The target is a copper amine oxidase N-terminal domain-containing protein from Paenibacillaceae, and the sequence below may be one domain of it. The binder is a nanobody, a single antibody domain that usually meets its target through three loops, CDR1 to CDR3. Residues are numbered sequentially along each chain shown.

Target sequence: MKLDSTSAAVDEQAYTLEVAPFTLEGRTMVPIRFIGEALGAKVDWNAEARRVTLTKDDIKIELVIDQKDAYVNGALHVLDSPAVIREGITLVPVRFVSESMKMKVFFDDGEIVITDAKEQTGK

Starting nanobody: EVQLVESGGGLVQAGGSLRLSCAASGFTISRYLMTWYRQAPGKEREWVAAIQGDGFTSYADSVKGRFTISRDNSKNTVYLQMNSLKPEDTAVYYCNVDSGYSRRSFEDYWGQGTQVTVSS

Computed backbone of the complex, before any changes:
Amino acid sequence: MKLDSTSAAVDEQAYTLEVAPFTLEGRTMVPIRFIGEALGAKVDWNAEARRVTLTKDDIKIELVIDQKDAYVNGALHVLDSPAVIREGITLVPVRFVSESMKMKVFFDDGEIVITDAKEQTGK
Amino acid sequence: EVQLVESGGGLVQAGGSLRLSCAASGFTISRYLMTWYRQAPGKEREWVAAIQGDGFTSYADSVKGRFTISRDNSKNTVYLQMNSLKPEDTAVYYCNVDSGYSRRSFEDYWGQGTQVTVSS
Repeated sequence: MKLDSTSAAVDEQAYTLEVAPFTLEGRTMVPIRFIGEALGAKVDWNAEARRVTLTKDDIKIELVIDQKDAYVNGALHVLDSPAVIREGITLVPVRFVSESMKMKVFFDDGEIVITDAKEQTGK
Repeated sequence: EVQLVESGGGLVQAGGSLRLSCAASGFTISRYLMTWYRQAPGKEREWVAAIQGDGFTSYADSVKGRFTISRDNSKNTVYLQMNSLKPEDTAVYYCNVDSGYSRRSFEDYWGQGTQVTVSS
């Protein structure tokens, strides 16, 4: 995907985003529904608790909107940029979420590429 | 001017269904967080369900599995499909728009709502 563009790709399959990726405090932010689909993760949103949860396999990520404390399988991680709502859409830090799910993220000339980190691990 | 008009309430037997509508004017619903609330006599207003601009939804535990929030952007309208209704669902139902993540800006748009009465 590309900053300020609604076009994205996952494993060479094209997608159209509801809100273009953007930068917040040095962190690239993407729509949570897109990142959930891209990672094959289930996404749950609890509006009362202002919490979003992503789960895949044995990995659970919990983010609270406008809070920098995040949890990966219960372990605290302090984010530089929290999950936010912009124009009615929940946006999350793409690198944190993707890498917590054991994916690699590449940034090239305003493009964001997410790929499976396990392809060449050998061990 | 921003307006929200709720409709579709009525009297229904326990186990029955109703579909509520919230017609919006003065703004585009797909750019906002849209929420249903309800208030029973003598109780505080309670949130029920919410839908994001991309269609992502959330529900209160008391209604999960029975209620479905949806929208039709071409009619600028949000819906609440209520199935398996119970007497404790009896309330005035209100829709809400979050114009900037601030609840204060929406409190000025609480209209009359639509009454739902579930008889046993």

The binding site combined the greasy and the charged. Target strand residues Trp45, Ile85, Ile89 and Thr90 lay near the loop residues Ala47, Glu48, Glu87 and Gly88, with Ile32 and Arg33 on a helix beside them. The nanobody covered this surface mostly with CDR1 and CDR2. No experiment stands behind what follows: the structures are models, and each verdict on binding is read from a computed estimate of the interface. A mutant became the current lead only if its predicted binding improved; otherwise its mutations were dropped.

## Mutant 1: positions 30 and 54

This mutant combined p.Ser30Gly in CDR1 with p.Asp54Asn in CDR2. The pair was a predicted loss for binding. In the starting design, Ser30 only grazed target Glu87, while Asp54 lay against target Glu18, Arg33 and Ile89, its backbone hydrogen-bonded to Arg33. Asparagine removes the negative charge facing Arg33, which may have contributed. The mutant's own placement was too uncertain to compare contacts.

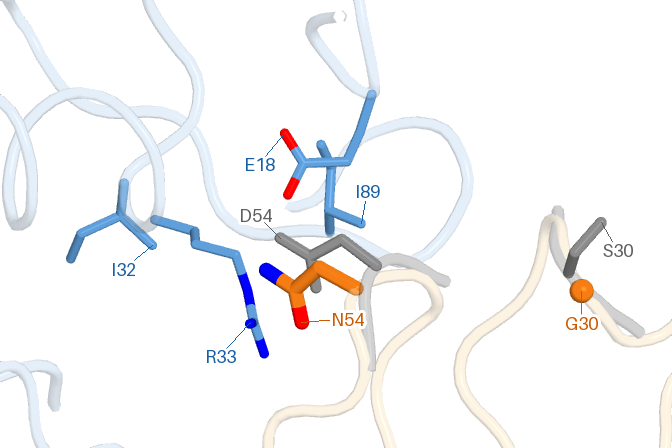
Close-up of p.Asp54Asn and p.Ser30Gly, with the old side chains gray, the new ones orange and target residues, including Glu18, Arg33 and Ile89, blue. Throughout, dashed lines are the polar contacts of just the one model drawn; the discussion ignores those that don't recur across predictions.

## Mutant 2: positions 31 and 54

Here p.Arg31Ser in CDR1 joined p.Asp54Ala. Predicted engagement of the target by this mutant waned. Arg31 had formed a salt bridge with target Glu87 and a backbone-to-backbone hydrogen bond with Gly88. Neither serine nor alanine carries a charge, so both mutations probably cost electrostatic attraction, to Glu87 and Arg33 respectively. The model gave no reliable view of the new contacts.

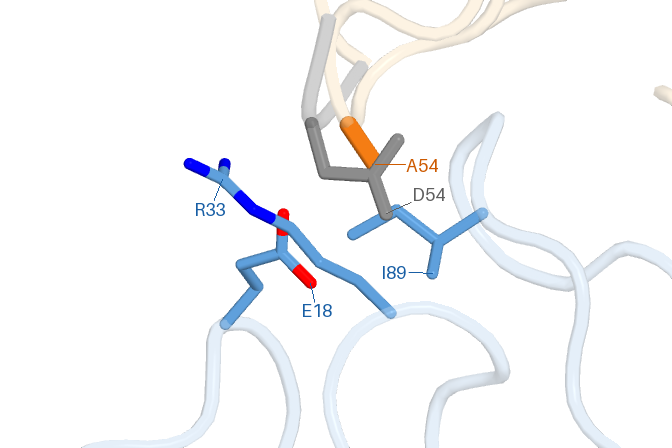
Close-up of p.Asp54Ala beside target residues Glu18, Arg33 and Ile89.

## Mutant 3: positions 51 and 101

The mutations were p.Ile51Pro in CDR2 and p.Tyr101Phe in CDR3. With both introduced into the current lead, predicted binding declined. Ile51 had made only slight contact with target Trp45, whereas Tyr101 had rested on Arg50, Ile65 and Ile85. Phenylalanine keeps the aromatic ring and loses only the hydroxyl. The old contacts do not show which mutation did the harm, and the new pose was unsettled.

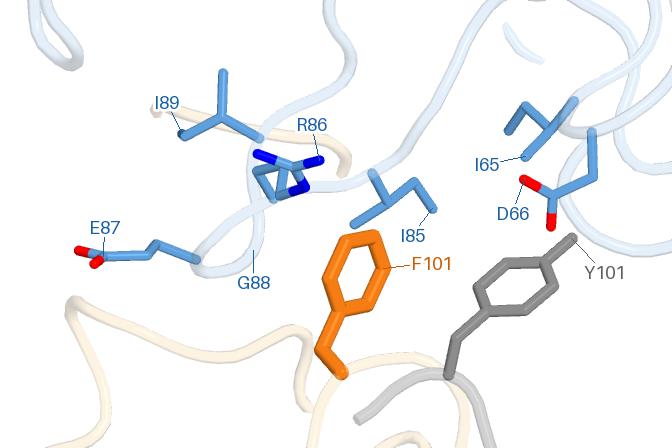
Close-up of p.Tyr101Phe laid onto the earlier design's pose, with target residues including Ile65, Ile85 and Ile89.

## Mutant 4: positions 32, 54 and 101

Three mutations came together: p.Tyr32Ile, p.Asp54Thr and p.Tyr101Arg. The combination was a predicted loss for binding. Tyr32 had brushed target Glu87 and Gly88; Asp54 and Tyr101 had the fuller contacts already described. Arginine at 101 would bring a positive charge towards target Arg50, a likely source of repulsion. The modelled position was again too doubtful to test this.

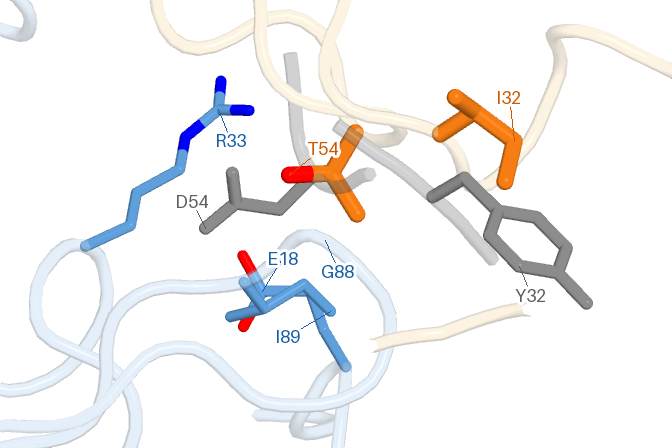
Close-up of p.Asp54Thr and p.Tyr32Ile near target residues Glu18, Arg33, Gly88 and Ile89.

## Mutant 5: positions 32, 53 and 102

This mutant carried p.Tyr32Arg, p.Gly53Ala in CDR2 and p.Ser102Arg in CDR3. Predicted engagement of the target intensified greatly, and all three mutations were carried into the new current lead. Ala53 kept the backbone-to-backbone hydrogen bond with target Gly88 and added contact with Gly88 and Ile89, plausibly through its small nonpolar methyl group. Arg32 only grazed Gly88, Arg102 had no lasting contact, and the unchanged Arg31 now also lay against Glu87. The share owed to each mutation is unknown.

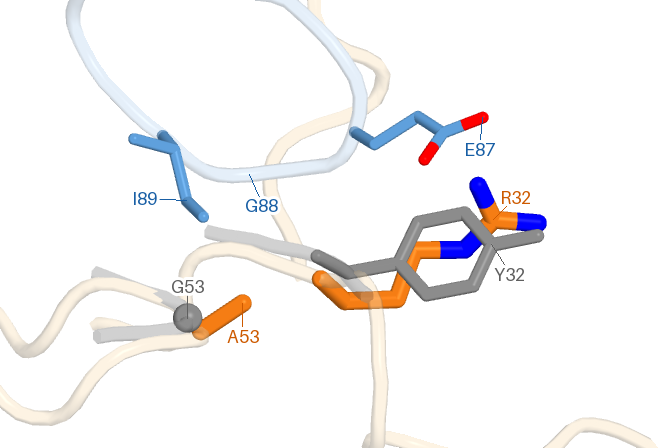
Close-up of p.Gly53Ala and p.Tyr32Arg at target residues Glu87, Gly88 and Ile89.

## Mutant 6: positions 51, 55 and 58

Three CDR2 mutations were combined: p.Ile51Met, p.Gly55Tyr and p.Ser58Asp. Introduced into the current lead, they made predicted binding decline sharply. Ser58's side chain had hydrogen-bonded to the backbone of target Trp45 and Ala47 while lying against Trp45; Ile51 and Gly55 had made only light contact. Replacing a small neutral serine with a charged residue may have upset that arrangement, but the new pose could not be trusted.

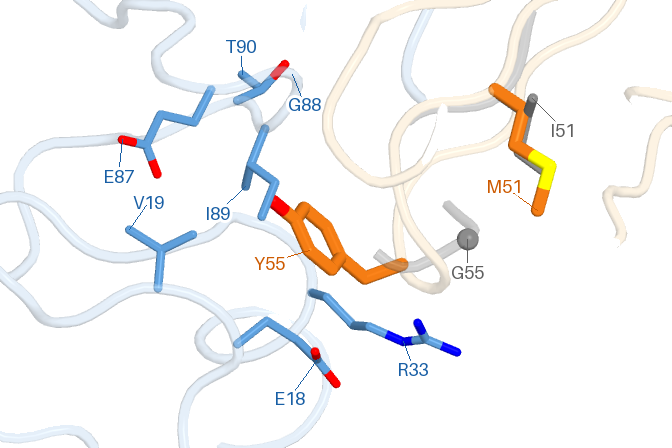
Close-up of p.Gly55Tyr and p.Ile51Met laid onto the earlier design's pose, with target residues including Arg33, Gly88 and Thr90.

## Mutant 7: positions 55 and 58

Positions 55 and 58 changed again, now as p.Gly55Gln and p.Ser58Met. The pair was a predicted loss for binding. Met58 still lay against target Trp45 but lost serine's hydrogen bonds to Trp45 and Ala47, as expected of a nonpolar side chain. Gln55 still only grazed Arg33. The whole pose shifted: Leu33 and Ala50 left Trp45, and binder Asp61 came close to the like-charged target Asp44.

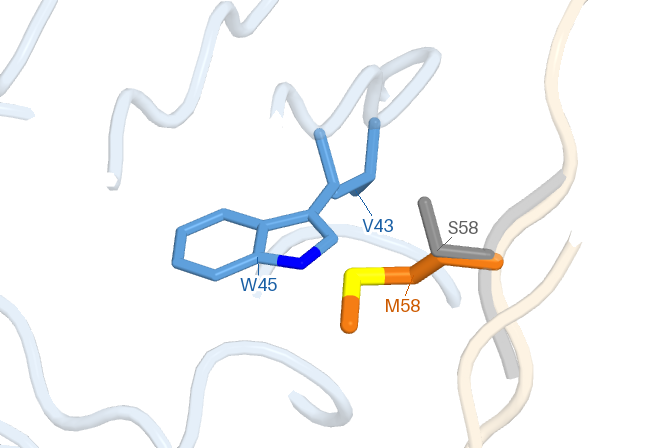
Close-up of p.Ser58Met, with the old binder laid onto the new pose, at target residues Val43 and Trp45.

## Mutant 8: positions 52 and 107

This mutant paired p.Gln52Phe in CDR2 with p.Glu107Gly in CDR3. Predicted engagement of the target waned severely. Gln52 had lain against target Trp45, Ile89 and Thr90 and hydrogen-bonded to both the backbone and side chain of Thr90. Phenylalanine's side chain cannot form such hydrogen bonds, a probable part of the loss. Glu107 had no lasting target contact, and the mutant's pose was poorly defined.

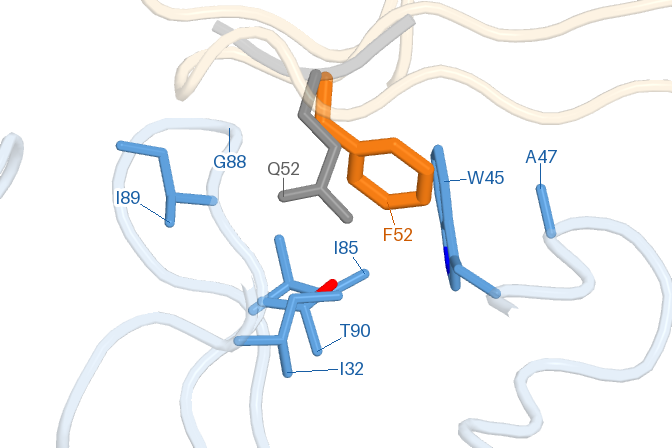
Close-up of p.Gln52Phe laid onto the earlier design's pose, with target residues including Trp45, Ile89 and Thr90.

## Mutant 9: positions 33 and 52

The mutations were p.Leu33Ile in CDR1 and p.Gln52Asn. With both in the current lead, predicted binding held about steady, so neither was kept. Ile33 touched target Ile85 and Gly88 as well as Trp45, the only partner of Leu33. Asn52 kept Trp45 but lost Ile89 and the hydrogen bonds to Thr90. Asp54 gained a salt bridge with Arg33, while Phe56 lost Ile32. These gains and losses may have offset each other.

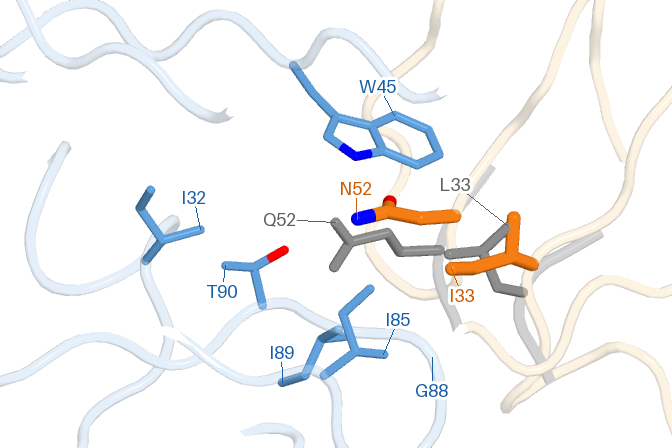
Close-up of p.Gln52Asn and p.Leu33Ile, with target residues including Trp45, Ile85, Gly88 and Thr90.

## Mutant 10: positions 33 and 53

Here p.Leu33Tyr was combined with p.Ala53Pro. The pair was a large predicted loss for binding. Leu33 had met target Trp45, and Ala53 had held Gly88 through its backbone. Proline has no backbone N-H to offer, so it may have weakened that pairing, though the bulkier, more polar tyrosine could also be to blame. No dependable new contacts were available.

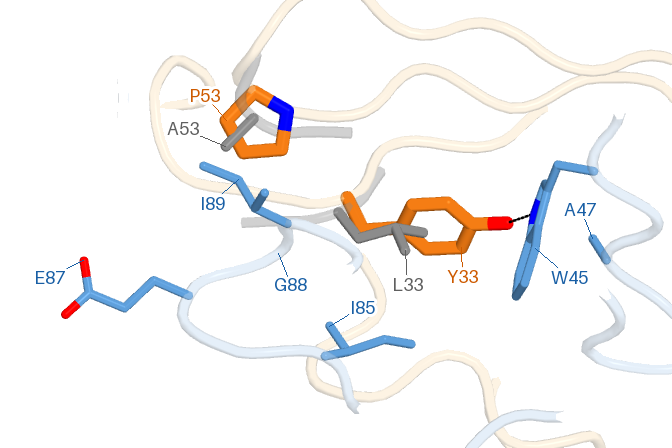
Close-up of p.Ala53Pro and p.Leu33Tyr, with target residues including Trp45, Ile85 and Gly88.

## Mutant 11: positions 33, 54 and 103

This mutant brought together p.Leu33Gly, p.Asp54Tyr and, in CDR3, p.Arg103Tyr. Predicted engagement of the target waned markedly. Glycine has no side chain with which to replace Leu33's contact with target Trp45, and tyrosine lacks the negative charge Asp54 had placed near Arg33. Arg103 had no lasting contact to lose. The three effects cannot be separated, and the pose was unclear.

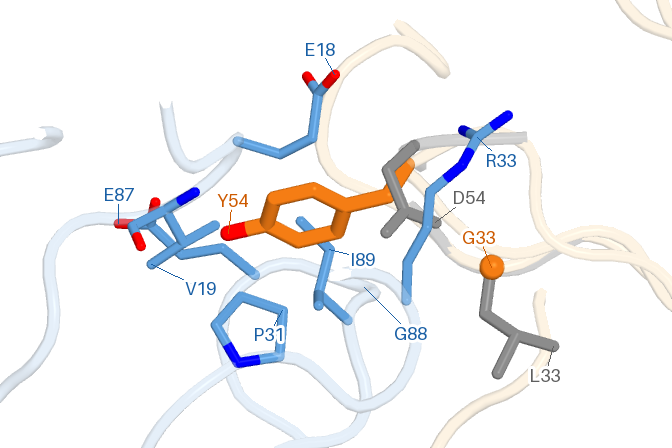
Close-up of p.Asp54Tyr and p.Leu33Gly laid onto the earlier design's pose, with target residues including Glu18, Arg33 and Gly88.

## Mutant 12: positions 53 and 58

The pair was p.Ala53Glu and p.Ser58Gln, both in CDR2. When they entered the current lead, predicted binding declined steeply. Ala53 had sat against target Gly88 and Ile89, and Ser58 had hydrogen-bonded to the backbone of Trp45 and Ala47. Glutamate at 53 would add negative charge close to target Glu87, a likely penalty. Glutamine is polar like serine but larger; its own effect remained hidden, as did the mutant's true placement.

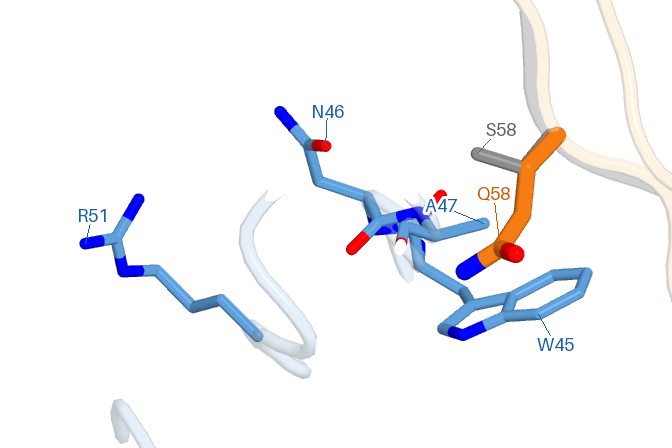
Close-up of p.Ser58Gln laid onto the earlier design's pose, with target residues Trp45, Asn46, Ala47 and Arg51.

## Mutant 13: positions 52 and 56

Two more CDR2 positions changed, through p.Gln52Tyr and p.Phe56Lys. Together they were a large predicted loss for binding. Phe56 had covered target Ile32, Arg33, Val43 and Trp45. Lysine would swap that aromatic surface for a positive charge near Arg33, which probably hurt. Gln52's hydrogen bonds to Thr90 were also at stake, but the model left the new arrangement unresolved.

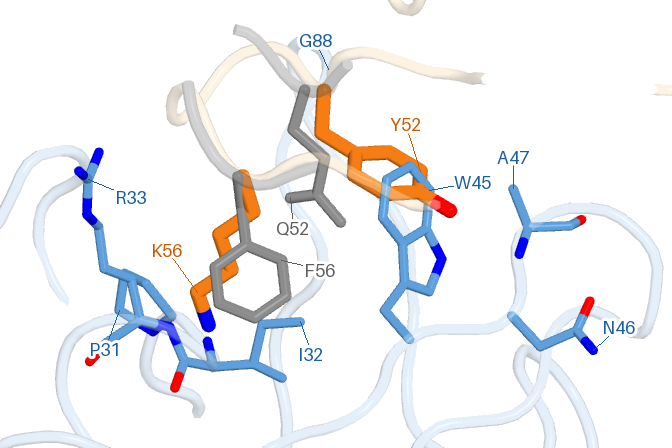
Close-up of p.Gln52Tyr and p.Phe56Lys laid onto the earlier design's pose, with target residues including Ile32, Arg33 and Trp45.

## Mutant 14: positions 50, 55 and 100

This mutant joined p.Ala50Ser and p.Gly55Ala in CDR2 to p.Gly100Val in CDR3. Predicted engagement of the target waned heavily. Ser50 made only light contact with target Trp45 and Ala47, where Ala50 had lain firmly against Trp45; a more polar side chain may suit that surface less. Ala55 still grazed Arg33, Val100 lost a faint touch on Ile85, and Gln52 no longer lay against Thr90. Such modest changes do not fully explain so large a drop.

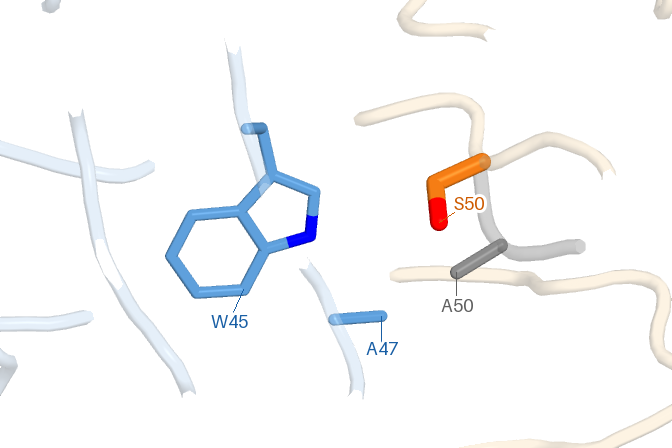
Close-up of p.Ala50Ser at target residues Trp45 and Ala47.

## Mutant 15: positions 33 and 57

Here p.Leu33Ile returned, this time with p.Thr57Pro in CDR2. With both introduced into the current lead, predicted binding improved, and both were kept. Ile33 again touched target Ile85 and Gly88 as well as Trp45, so broader nonpolar contact may have helped. Pro57 grazed Trp45 just as Thr57 had, and its contribution cannot be read from the contacts.

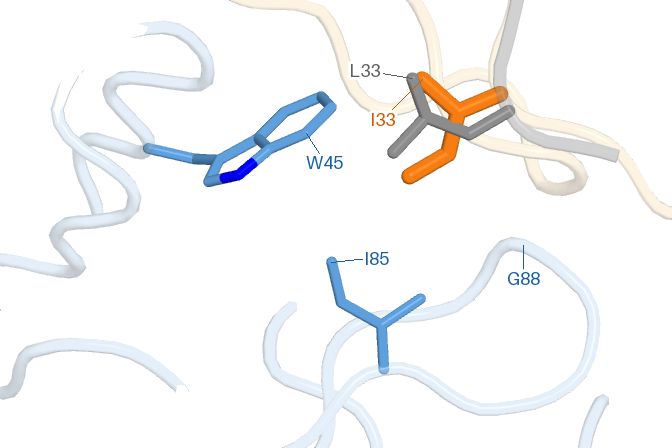
Close-up of p.Leu33Ile at target residues Trp45, Ile85 and Gly88.

## Mutant 16: positions 31, 33 and 101

The mutations were p.Arg31Lys, p.Ile33Phe and p.Tyr101Phe. The trio was a predicted loss for binding. Lys31, still positively charged, kept the salt bridge with target Glu87 and the backbone hydrogen bond with Gly88. Phe33 held only Ile85, losing Trp45 and Gly88, and its larger ring may have fitted poorly. Phe101 lost a light touch on Arg50, and Gln52 no longer lay against Ile89 or Thr90. New backbone hydrogen bonds from Phe56 and Pro57 to Trp45 did not make up the difference.

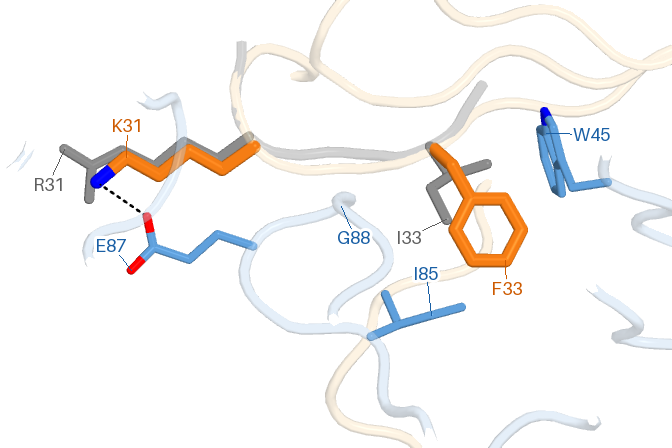
Close-up of p.Arg31Lys and p.Ile33Phe at target residues Trp45, Ile85, Glu87 and Gly88.

## Mutant 17: positions 52 and 101

This mutant paired p.Gln52Phe with p.Tyr101Gly. Predicted engagement of the target waned drastically. As before, phenylalanine could not replace the hydrogen bonds from Gln52's side chain to target Thr90, which probably mattered. Glycine also removed the side chain of Tyr101, though that residue had only skimmed Arg50 in the current lead. The resulting pose was not reliable.

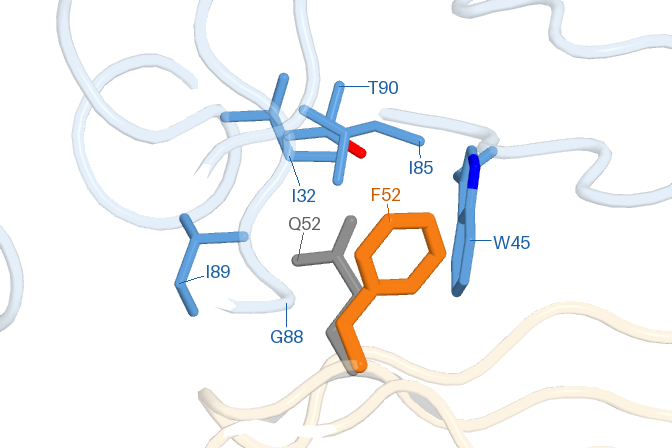
Close-up of p.Gln52Phe laid onto the earlier design's pose, with target residues including Trp45, Ile89 and Thr90.

## Mutant 18: positions 52 and 105

The final pair was p.Gln52Asn and, in CDR3, p.Ser105Gly. Introduced into the current lead, it improved predicted binding, and both mutations were kept. Asn52 retained contact with target Trp45 and Ile89 and both hydrogen bonds to Thr90, consistent with its having the same amide group as glutamine. It gave up only its packing against Thr90. Position 105 had no lasting contact before or after, so the contacts do not explain the gain.

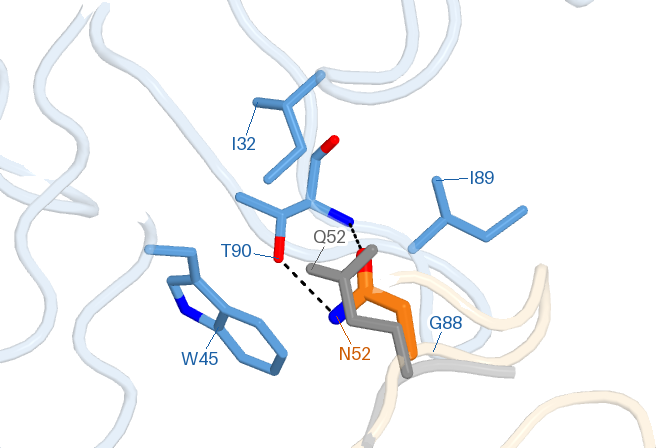
Close-up of p.Gln52Asn, with target residues including Trp45, Ile89 and Thr90.

This last mutant was the best design overall, with a large predicted improvement over the start. It carried p.Tyr32Arg, p.Leu33Ile, p.Gln52Asn, p.Gly53Ala, p.Thr57Pro, p.Ser102Arg and p.Ser105Gly.

Final nanobody: EVQLVESGGGLVQAGGSLRLSCAASGFTISRRIMTWYRQAPGKEREWVAAINADGFPSYADSVKGRFTISRDNSKNTVYLQMNSLKPEDTAVYYCNVDSGYRRRGFEDYWGQGTQVTVSS

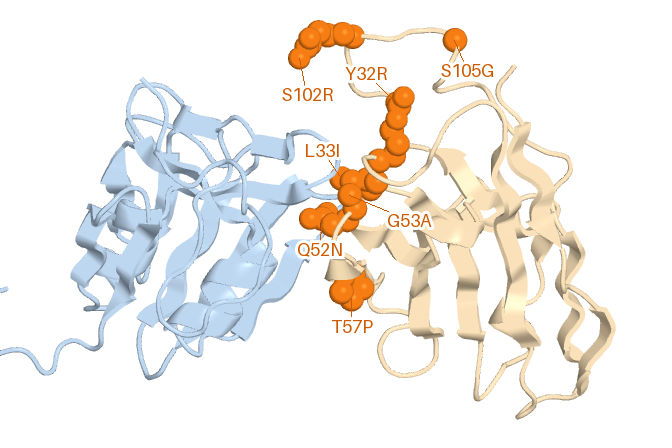
The whole final complex, with the target pale blue, the binder pale orange and the side chains that differ from the start shown as orange spheres.

## What this target wants from a binder

The predictions favored a CDR1 and CDR2 surface matched to the target's mix of greasy and charged patches. Position 31 needed a positive charge for Glu87; lysine preserved the contacts, but only in a losing trio. Position 33 suited a branched nonpolar side chain, with isoleucine reaching Trp45, Ile85 and Gly88, while tyrosine, glycine and phenylalanine all appeared in losing mutants. Position 52 favored an amide that could hydrogen-bond to Thr90; the aromatic replacements all accompanied large losses.

At 53, small alanine did well, whereas proline and glutamate did not. Asp54 was best left alone, since every replacement came with a loss, as was Ser58, whose side chain held the backbone of Trp45 and Ala47. Phe56 supplied broad aromatic cover, and Ala50 a small nonpolar contact with Trp45. Gly55 and Tyr101 were also safest unchanged, though their contacts explained less.

The things to avoid were lost charge opposite Glu87 or Arg33, negative charge near Glu87, and bulk or polarity forced against Trp45. Because mutations always came in groups, these remain preferences of the predictions, not proven effects of single residues.